# Nanobody design against a Natronococcus halobacterial output domain-containing protein

The target was a halobacterial output domain-containing protein from Natronococcus: MSVSPPSDRLTPIDDAAGRTVYYDADRDTYHVWWTDDGPQSASTALVLAVGAVLETDPAELEALSRRVDPDALDALFSHWARHGLESGRVSFQFARCSVTGYASGEFRIELPDSD

The starting nanobody, numbered sequentially along its chain: DVQLVESGGGLVQAGGSLRVSCAASGRTFSVKIMGWFRQAPGKEREFVAAISLSDGSTYYADSVKGRFTISRDSAKNTVYLQMNSLKPEDTAVYYCAARNRSTFVRVKNPVIMNYWGQGTQVTVSS

A model of the two together, with the target as the first chain:
């Protein structure tokens, strides 16, 4: 399924292994889009994106499995993509960031200390 | 609603020192980090230094570490950049910037800053 194009307010600020990381200045949030036609699973894309956002080697992050089953996350995103679902989301904390994944393939990442 | 005003720029010889200051006014209760960026002609705006207004911790670009010191006044509305051992390569417009979030993550990227000053020129002659 297609990834939503970024809005006028999103600014590309980094790259996570070939995936552009965007910044929303109004919300102080970071955004990446995963698609099921690429080489990375949704969980791998998320870990790489959070590493890029935090400017930290992904290997130094807490394990994603402490927060969510990576296989379950991958299955959920693959299911959404295969069936063309446009609604649905999952939210959890990972590496002290607030993460929301959307059926569109978007991950929204917010740093700690958010007011 | 937050205004940042820089002062103290000028002309100085290489090896000399200069202190620039930035006063914040307006609705400053939300400001958590203040810092400095600089921009030389024809170059991208680059990070210099930042200080947390909550705990006083500091963060410096590698190019100025050991030569520049950022500090704050007791009221936490004014920050200073003491620039020692100045080089011609330090010539730039110096901009004060402020951020409403207390983490230093990505503080080097100007796009995350919430407020900017108008800049003050620092010129280092050889």
């Amino acid at each position: 399924m297609s990834v939503s194009p970024p809005s006028d307010r999103l600014t590309p600020i980094d790259d996570a292994a070939g995936r552009t990381v965007y910044y929303d200045a109004d919300r102080d949030t970071y955004h990446v889009w995963w698609t099921d036609d690429g080489p990375q699973s949704a969980s791998t894309a998320l870990v790489l994106a959070v590493g890029a956002v935090l400017e930290t080697d992904p290997a130094e992050l807490e394990a994603l499995s402490r927060r969510v089953d990576p296989d379950a996350l991958d299955a959920l995103f693959s299911h959404w993509a295969r069936h063309g679902l446009e609604s649905g989301r999952v939210s959890f904390q990972f590496a002290r960031c607030s993460v929301t994944g959307y059926a569109s393939g978007e991950f929204r990442i917010e740093l700690p200390d958010s007011d | 609603d937050v205004q940042l005003v820089e002062s103290g720029g000028g002309l100085v010889q290489a090896g000399g020192s200069l202190r620039v200051s930035c006063a914040a006014s307006g609705r400053t209760f939300s400001v958590k980090i203040m810092g400095w960026f600089r921009q030389a002609p024809g170059k991208e705006r680059e990070f210099v230094a930042a200080i947390s207004l909550s705990d006083g911790s500091t963060y410096y670009a590698d190019s100025v570490k050991g030569r520049f010191t950022i500090s704050r006044d007791s009221a936490k509305n004014t920050v200073y950049l003491q620039m020692n051992s100045l080089k011609p390569e330090d010539t730039a417009v110096y901009y004060c910037a402020a951020r409403n979030r207390s983490t230093f993550v990505r503080v080097k990227n100007p796009v995350i800053m919430n407020y900017w000053g108008q800049g003050t020129q620092v010129t280092v002659s050889s």

All structures and binding outcomes here were predicted by computation, and none came from an assay.

## The CDR3 contact with the target's D14 and E55

The first variant combined S102A and R106L in the binder's CDR3. S102 had only grazed the target's D113. R106 had rested against the target's I13, D14, Y30 and E55, with a salt bridge to D14, hydrogen bonds to the backbone of A52 and V53, and a backbone hydrogen bond to E55. The model suggested that the pair left affinity far lower than before. No reliable pose emerged. Leucine's lack of charge and side-chain hydrogen bonds made it the likelier cause, though this variant could not separate the swaps.

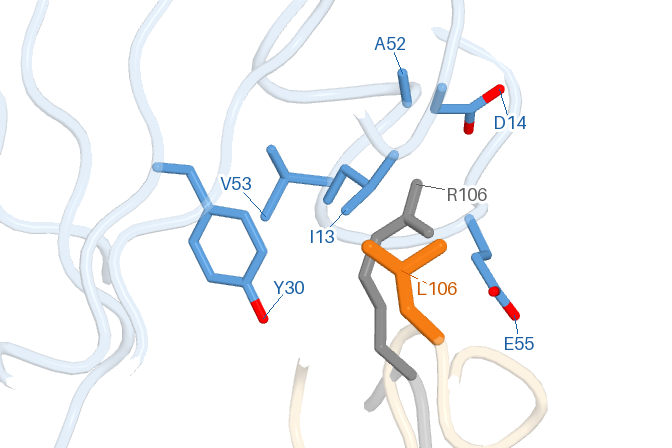
R106L near the target's D14, Y30, A52, V53 and E55, with the old side chain gray, the new one orange and target residues blue. Each close-up shows one of several predicted models, with close polar atoms joined by dashes; a bond that most other predictions lack is treated as absent in the text.

The next variant, R106V, replaced the same arginine and its contacts with nothing else changed. Modeling suggested that the binder lost much of its affinity, again without a dependable pose. Changing this position alone was therefore enough, probably because a short hydrocarbon cannot pair with the target's D14 or donate hydrogen bonds to its backbone carbonyls.

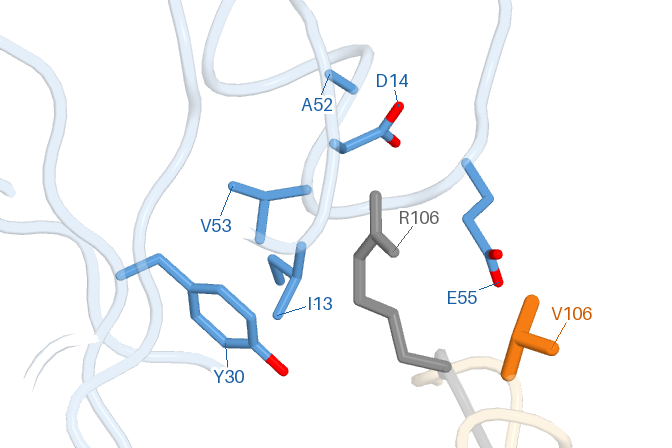
R106V overlaid on the earlier pose, near the target's D14, Y30, A52, V53 and E55.

## The hydrophobic side chains of CDR3

V111L lengthened a binder residue that had leaned on the target's T11. Grafting it onto the incumbent, still the starting design, improved the predicted grip, and the swap was carried forward. The leucine lay against the target's I13, while the binder's S102 settled onto the target's S114 and its F104 gained a backbone hydrogen bond to the target's D115. Longer reach toward a nonpolar partner plausibly helped seat the loop.

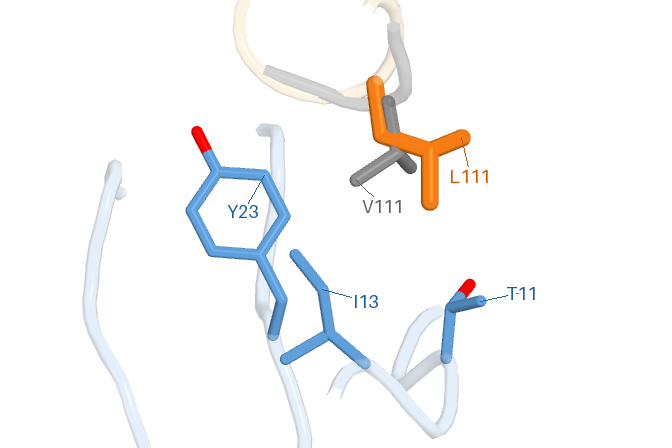
V111L beside the target's T11, I13 and Y23.

I112V trimmed one carbon from the binder residue resting on the target's Y23. With this swap, binding was expected to weaken, and the incumbent stayed. Valine still touched Y23, and the binder's N109 and L111 picked up the target's I13 and T11, respectively. However, the binder lost its R99 salt bridge to the target's D28 and its F104 hydrogen bond to the target's D115. The smaller side chain may have let the loop shift away from these partners.

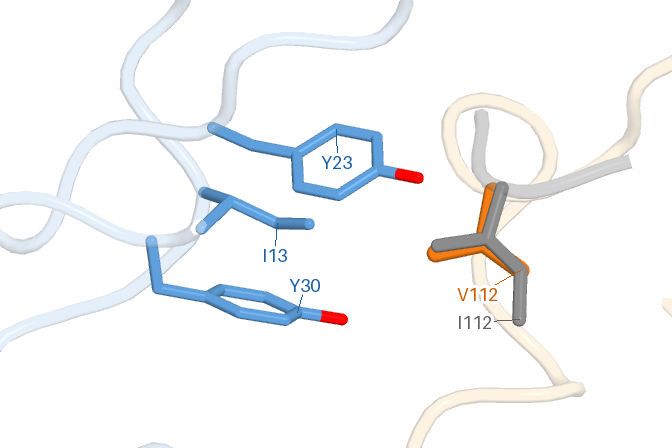
I112V beside the target's I13, Y23 and Y30.

V105I and P110A came together. The binder's V105 had sat against the target's L54 and L111, whereas P110 had no lasting contact. The model suggested that the pair left affinity higher than before, and both swaps joined the incumbent. Isoleucine kept the two leucine contacts and added the target's P112, and the binder's N109 met the target's I13. A110 stayed clear of the target. Fuller coverage of a hydrophobic patch could explain the gain, but so could a loop freed of proline's constraint, so neither swap earned the credit alone.

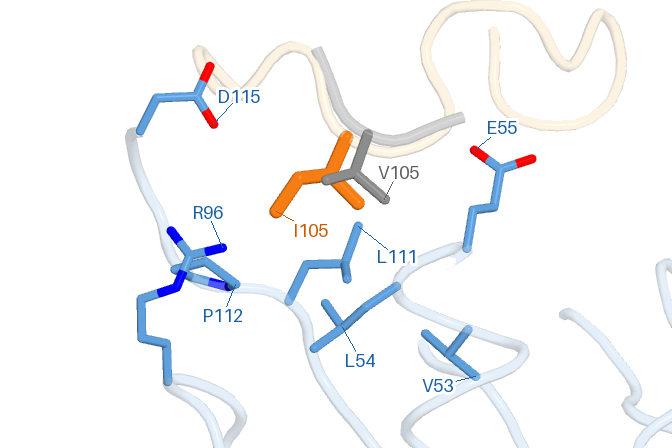
V105I beside the target's L54, L111 and P112.

L111V returned the binder residue touching the target's I13 to its original valine. Modeling suggested a large loss of affinity, with no trustworthy pose. The direction agreed with the earlier preference for leucine, but the contacts did not explain the size, since the starting design had docked with valine here. The loop carrying I105 and A110 may have depended more on leucine's reach.

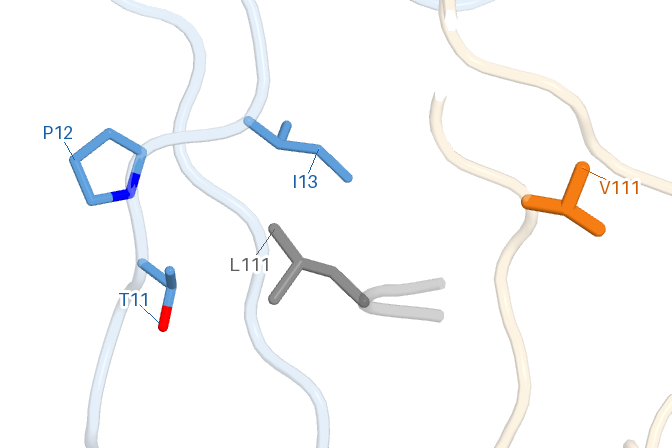
L111V overlaid on the earlier pose, near the target's T11, P12 and I13.

## The polar side chains of CDR3

T103D placed an acid where the binder's threonine had lain against the target's S114 and hydrogen-bonded to D115. The predicted grip was about unchanged, and the incumbent was retained. Aspartate only brushed S114, and the binder's R101 lost salt bridges to the target's D28 and E110 and a hydrogen bond to the backbone of the target's L111. Meanwhile, K32 in the binder's CDR1 gained a salt bridge to the target's D115, which may have offset those losses.

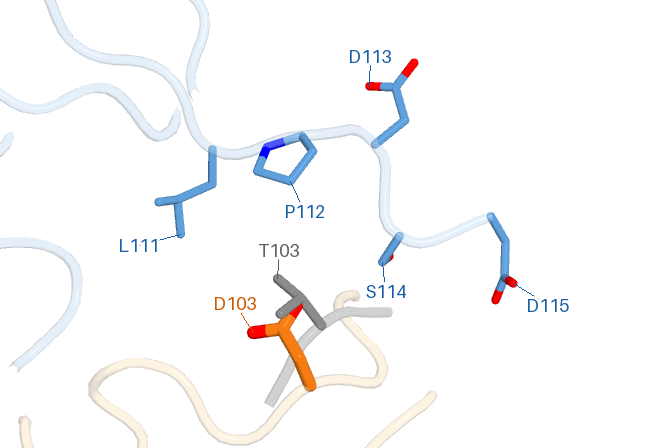
T103D beside the target's D113, S114 and D115.

K108R exchanged one positive side chain for another at a binder position with no persistent target contact. Binding was expected to stay about the same, and the swap was not kept. Arginine did form a salt bridge with the target's E55. An ion pair at the edge of an interface often barely repays the cost of shedding water and fixing a flexible side chain, which may have applied here.

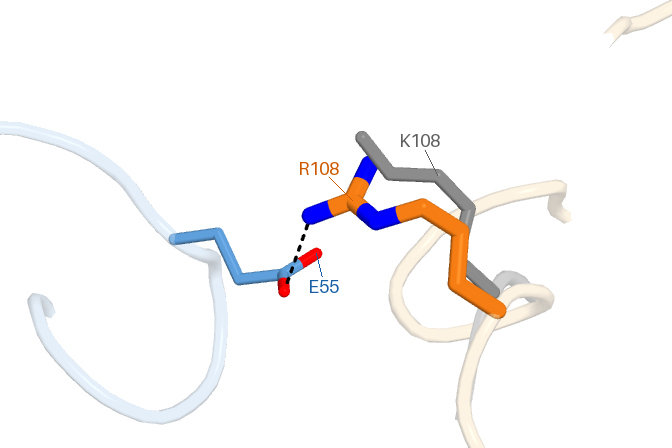
K108R beside the target's E55.

## Around the target's I13, Y23 and Y30

I112M put a longer, unbranched side chain in place of the binder isoleucine on the target's Y23. The model suggested that this left affinity far lower than before. Methionine touched both Y23 and Y30, but the binder lost the R99 salt bridge to the target's D28, R106 packing on the target's D14 and N109 packing on the target's I13. Both smaller valine and longer methionine had now cost the R99 bridge, suggesting that isoleucine's particular shape held the loop in register.

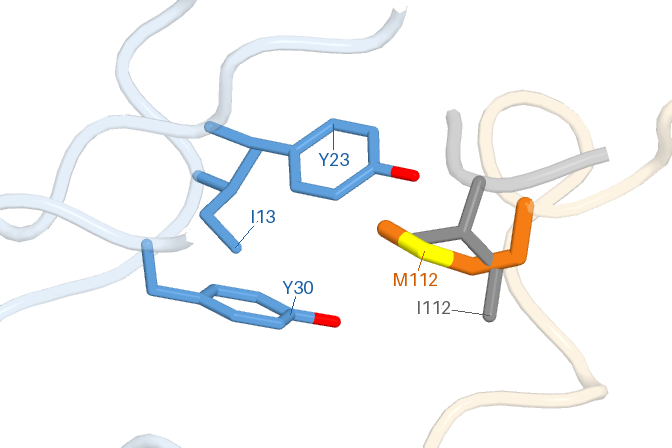
I112M beside the target's I13, Y23 and Y30.

L111V and I112V together shortened the binder residues resting on the target's I13 and Y23, respectively. Modeling suggested that the binder lost much of its affinity, and it could not be placed reliably. Each swap had already been unfavorable alone, and shrinking both presumably left too little hydrophobic surface against the target's strands.

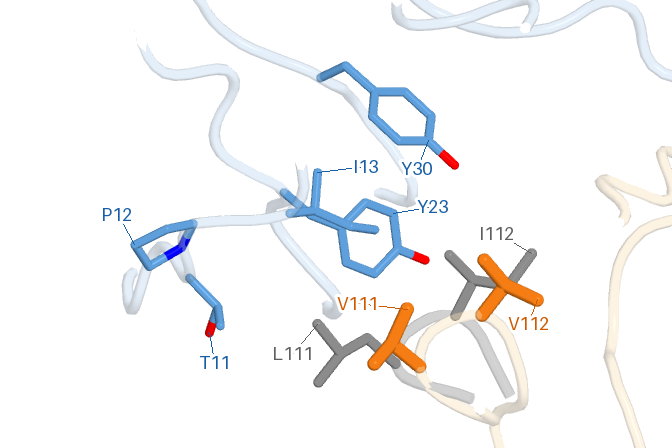
L111V and I112V overlaid on the earlier pose, near the target's T11, I13, Y23 and Y30.

R106K was paired with I112A. In the incumbent, R106 formed salt bridges with the target's D14 and E55, lay against Y30 and hydrogen-bonded to the backbone of A52 and V53, while the binder's I112 covered the target's Y23. Grafting on the pair greatly loosened the predicted grip and left no credible pose. Lysine keeps the charge but lacks arginine's broad array of hydrogen-bond donors, and alanine removes most of the packing surface. Either could have been responsible, so lysine's own effect remained unknown.

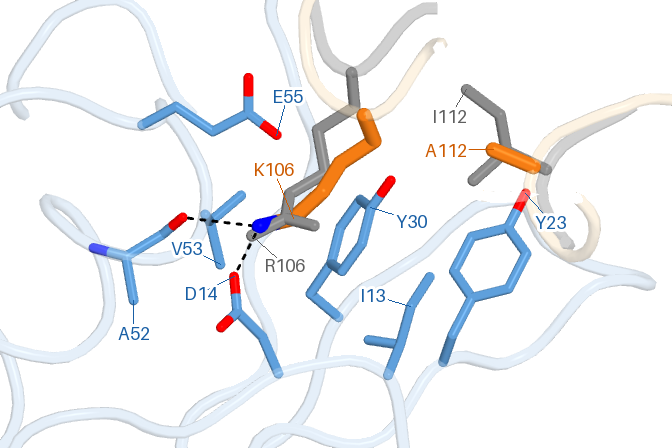
R106K and I112A near the target's D14, Y23, Y30, A52, V53 and E55.

## Along the target's C-terminal tail

S102A was then tried alone. By this stage the binder's serine hydrogen-bonded to the backbone of the target's D113, including a bond from its own backbone. With the swap, binding was expected to improve, and the variant became the incumbent. Alanine made backbone-to-backbone hydrogen bonds with the target's D113 and D115 and rested on S114. Removing the hydroxyl may have let the two main chains pair more closely. This also pointed further toward R106L as the problem in the first variant, although the background had changed.

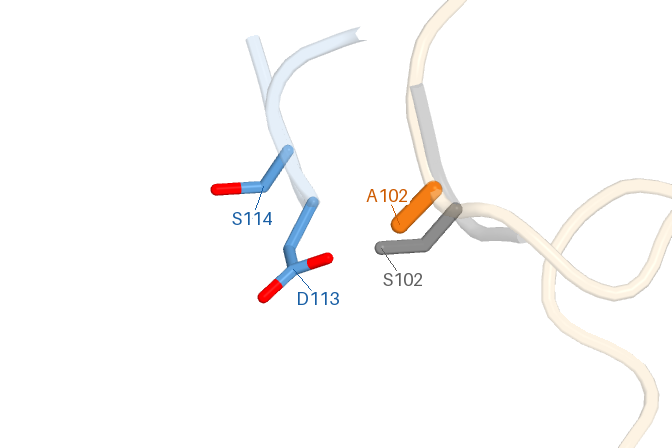
S102A beside the target's D113 and S114.

T103S removed a methyl group from the binder residue that packed against the target's S114 and hydrogen-bonded to D115. The model suggested that this left affinity far lower than before. Serine kept no stable contact, and the binder's I105 came off the target's P112. Threonine's branch may have steadied the loop, but lost contacts were an incomplete explanation, because aspartate had given up much the same contacts in an earlier background at little predicted cost.

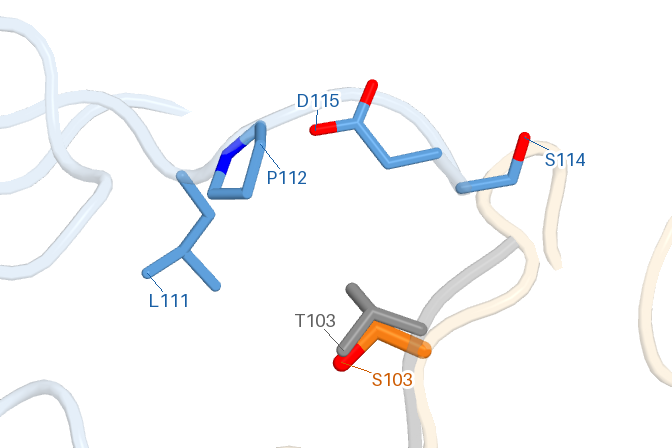
T103S beside the target's P112, S114 and D115.

R99P and F104L were introduced together. The binder's R99 had formed a salt bridge with the target's D28, and its F104 had made a backbone hydrogen bond to the target's D115. Modeling suggested a large loss of affinity, with no convincing pose. Proline removes the charge and restricts the backbone near the base of CDR3, while leucine removes a ring that might have supported the loop. Their effects could not be separated.

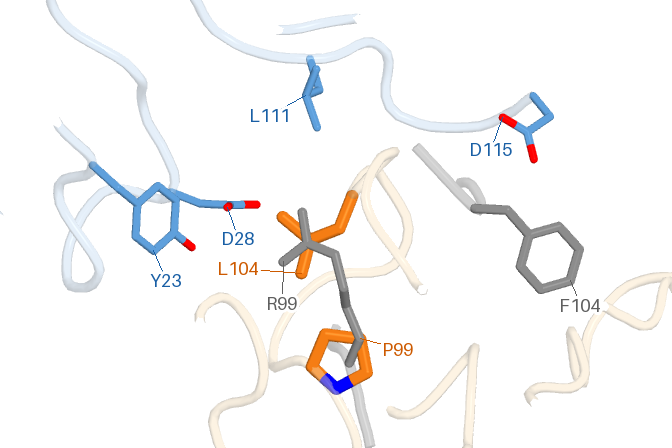
R99P and F104L overlaid on the earlier pose, near the target's Y23, D28, L111 and D115.

I105W put a large aromatic ring where the binder's isoleucine met the target's L54, L111 and P112. Grafting it onto the incumbent sharply loosened the predicted grip, and no reliable pose was found. A patch that had accommodated valine and isoleucine probably lacked room for tryptophan.

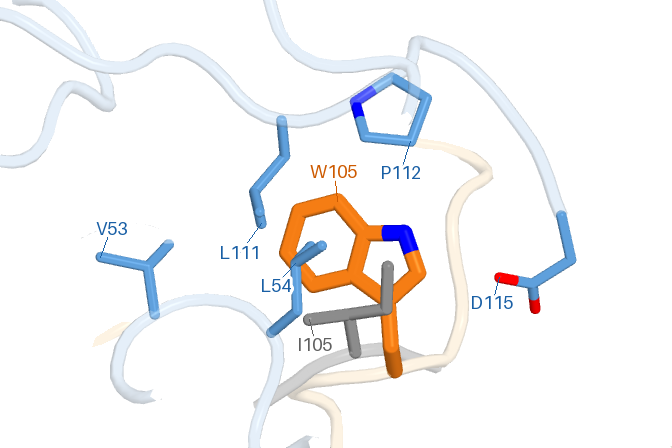
I105W overlaid on the earlier pose, near the target's L54, L111 and P112.

## What the target wants from a binder

The best design carried S102A, V105I, P110A and V111L, and was predicted to bind far better than the start, with a confidently modeled interface.

Its sequence was: DVQLVESGGGLVQAGGSLRVSCAASGRTFSVKIMGWFRQAPGKEREFVAAISLSDGSTYYADSVKGRFTISRDSAKNTVYLQMNSLKPEDTAVYYCAARNRATFIRVKNALIMNYWGQGTQVTVSS

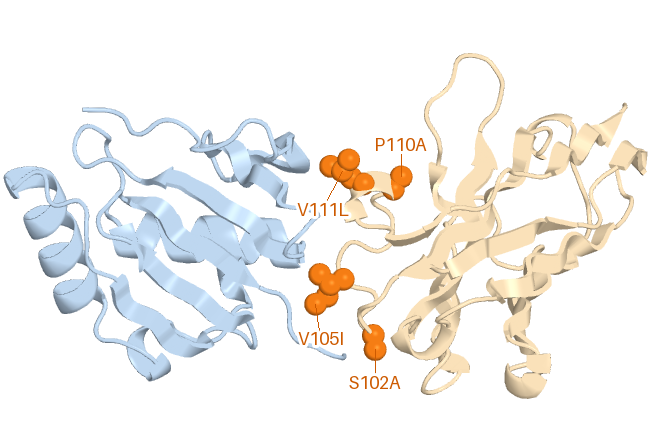
The whole final complex, with the target pale blue, the binder pale orange and side chains that differ from the start as orange spheres.

CDR3 carried the interface. The predictions favored arginine at binder position 106, pairing with the target's D14 and bonding to the backbone of A52 and V53. The binder's R99 also paired with the target's D28, and its R101 with the target's D28, E110 and D113, though neither arginine was swapped alone. Along the target's tail, the predictions favored alanine at binder position 102 and threonine at 103, with the backbone of 102 and 104 hydrogen-bonding to the target.

The hydrophobic positions called for closely fitted aliphatic side chains: isoleucine at 105 (introduced alongside A110) on the target's L54, L111 and P112; leucine at 111 on the target's T11 and I13; and isoleucine at 112 on the target's Y23.

In the binder, the predictions argued against nonpolar replacements at 106, valine at 111, valine or methionine at 112, serine at 103, tryptophan at 105 and the R99P/F104L pair. An added contact was not enough in itself, as R108 and M112 showed, and the favored swaps extended the interface while leaving its arginine contacts largely in place.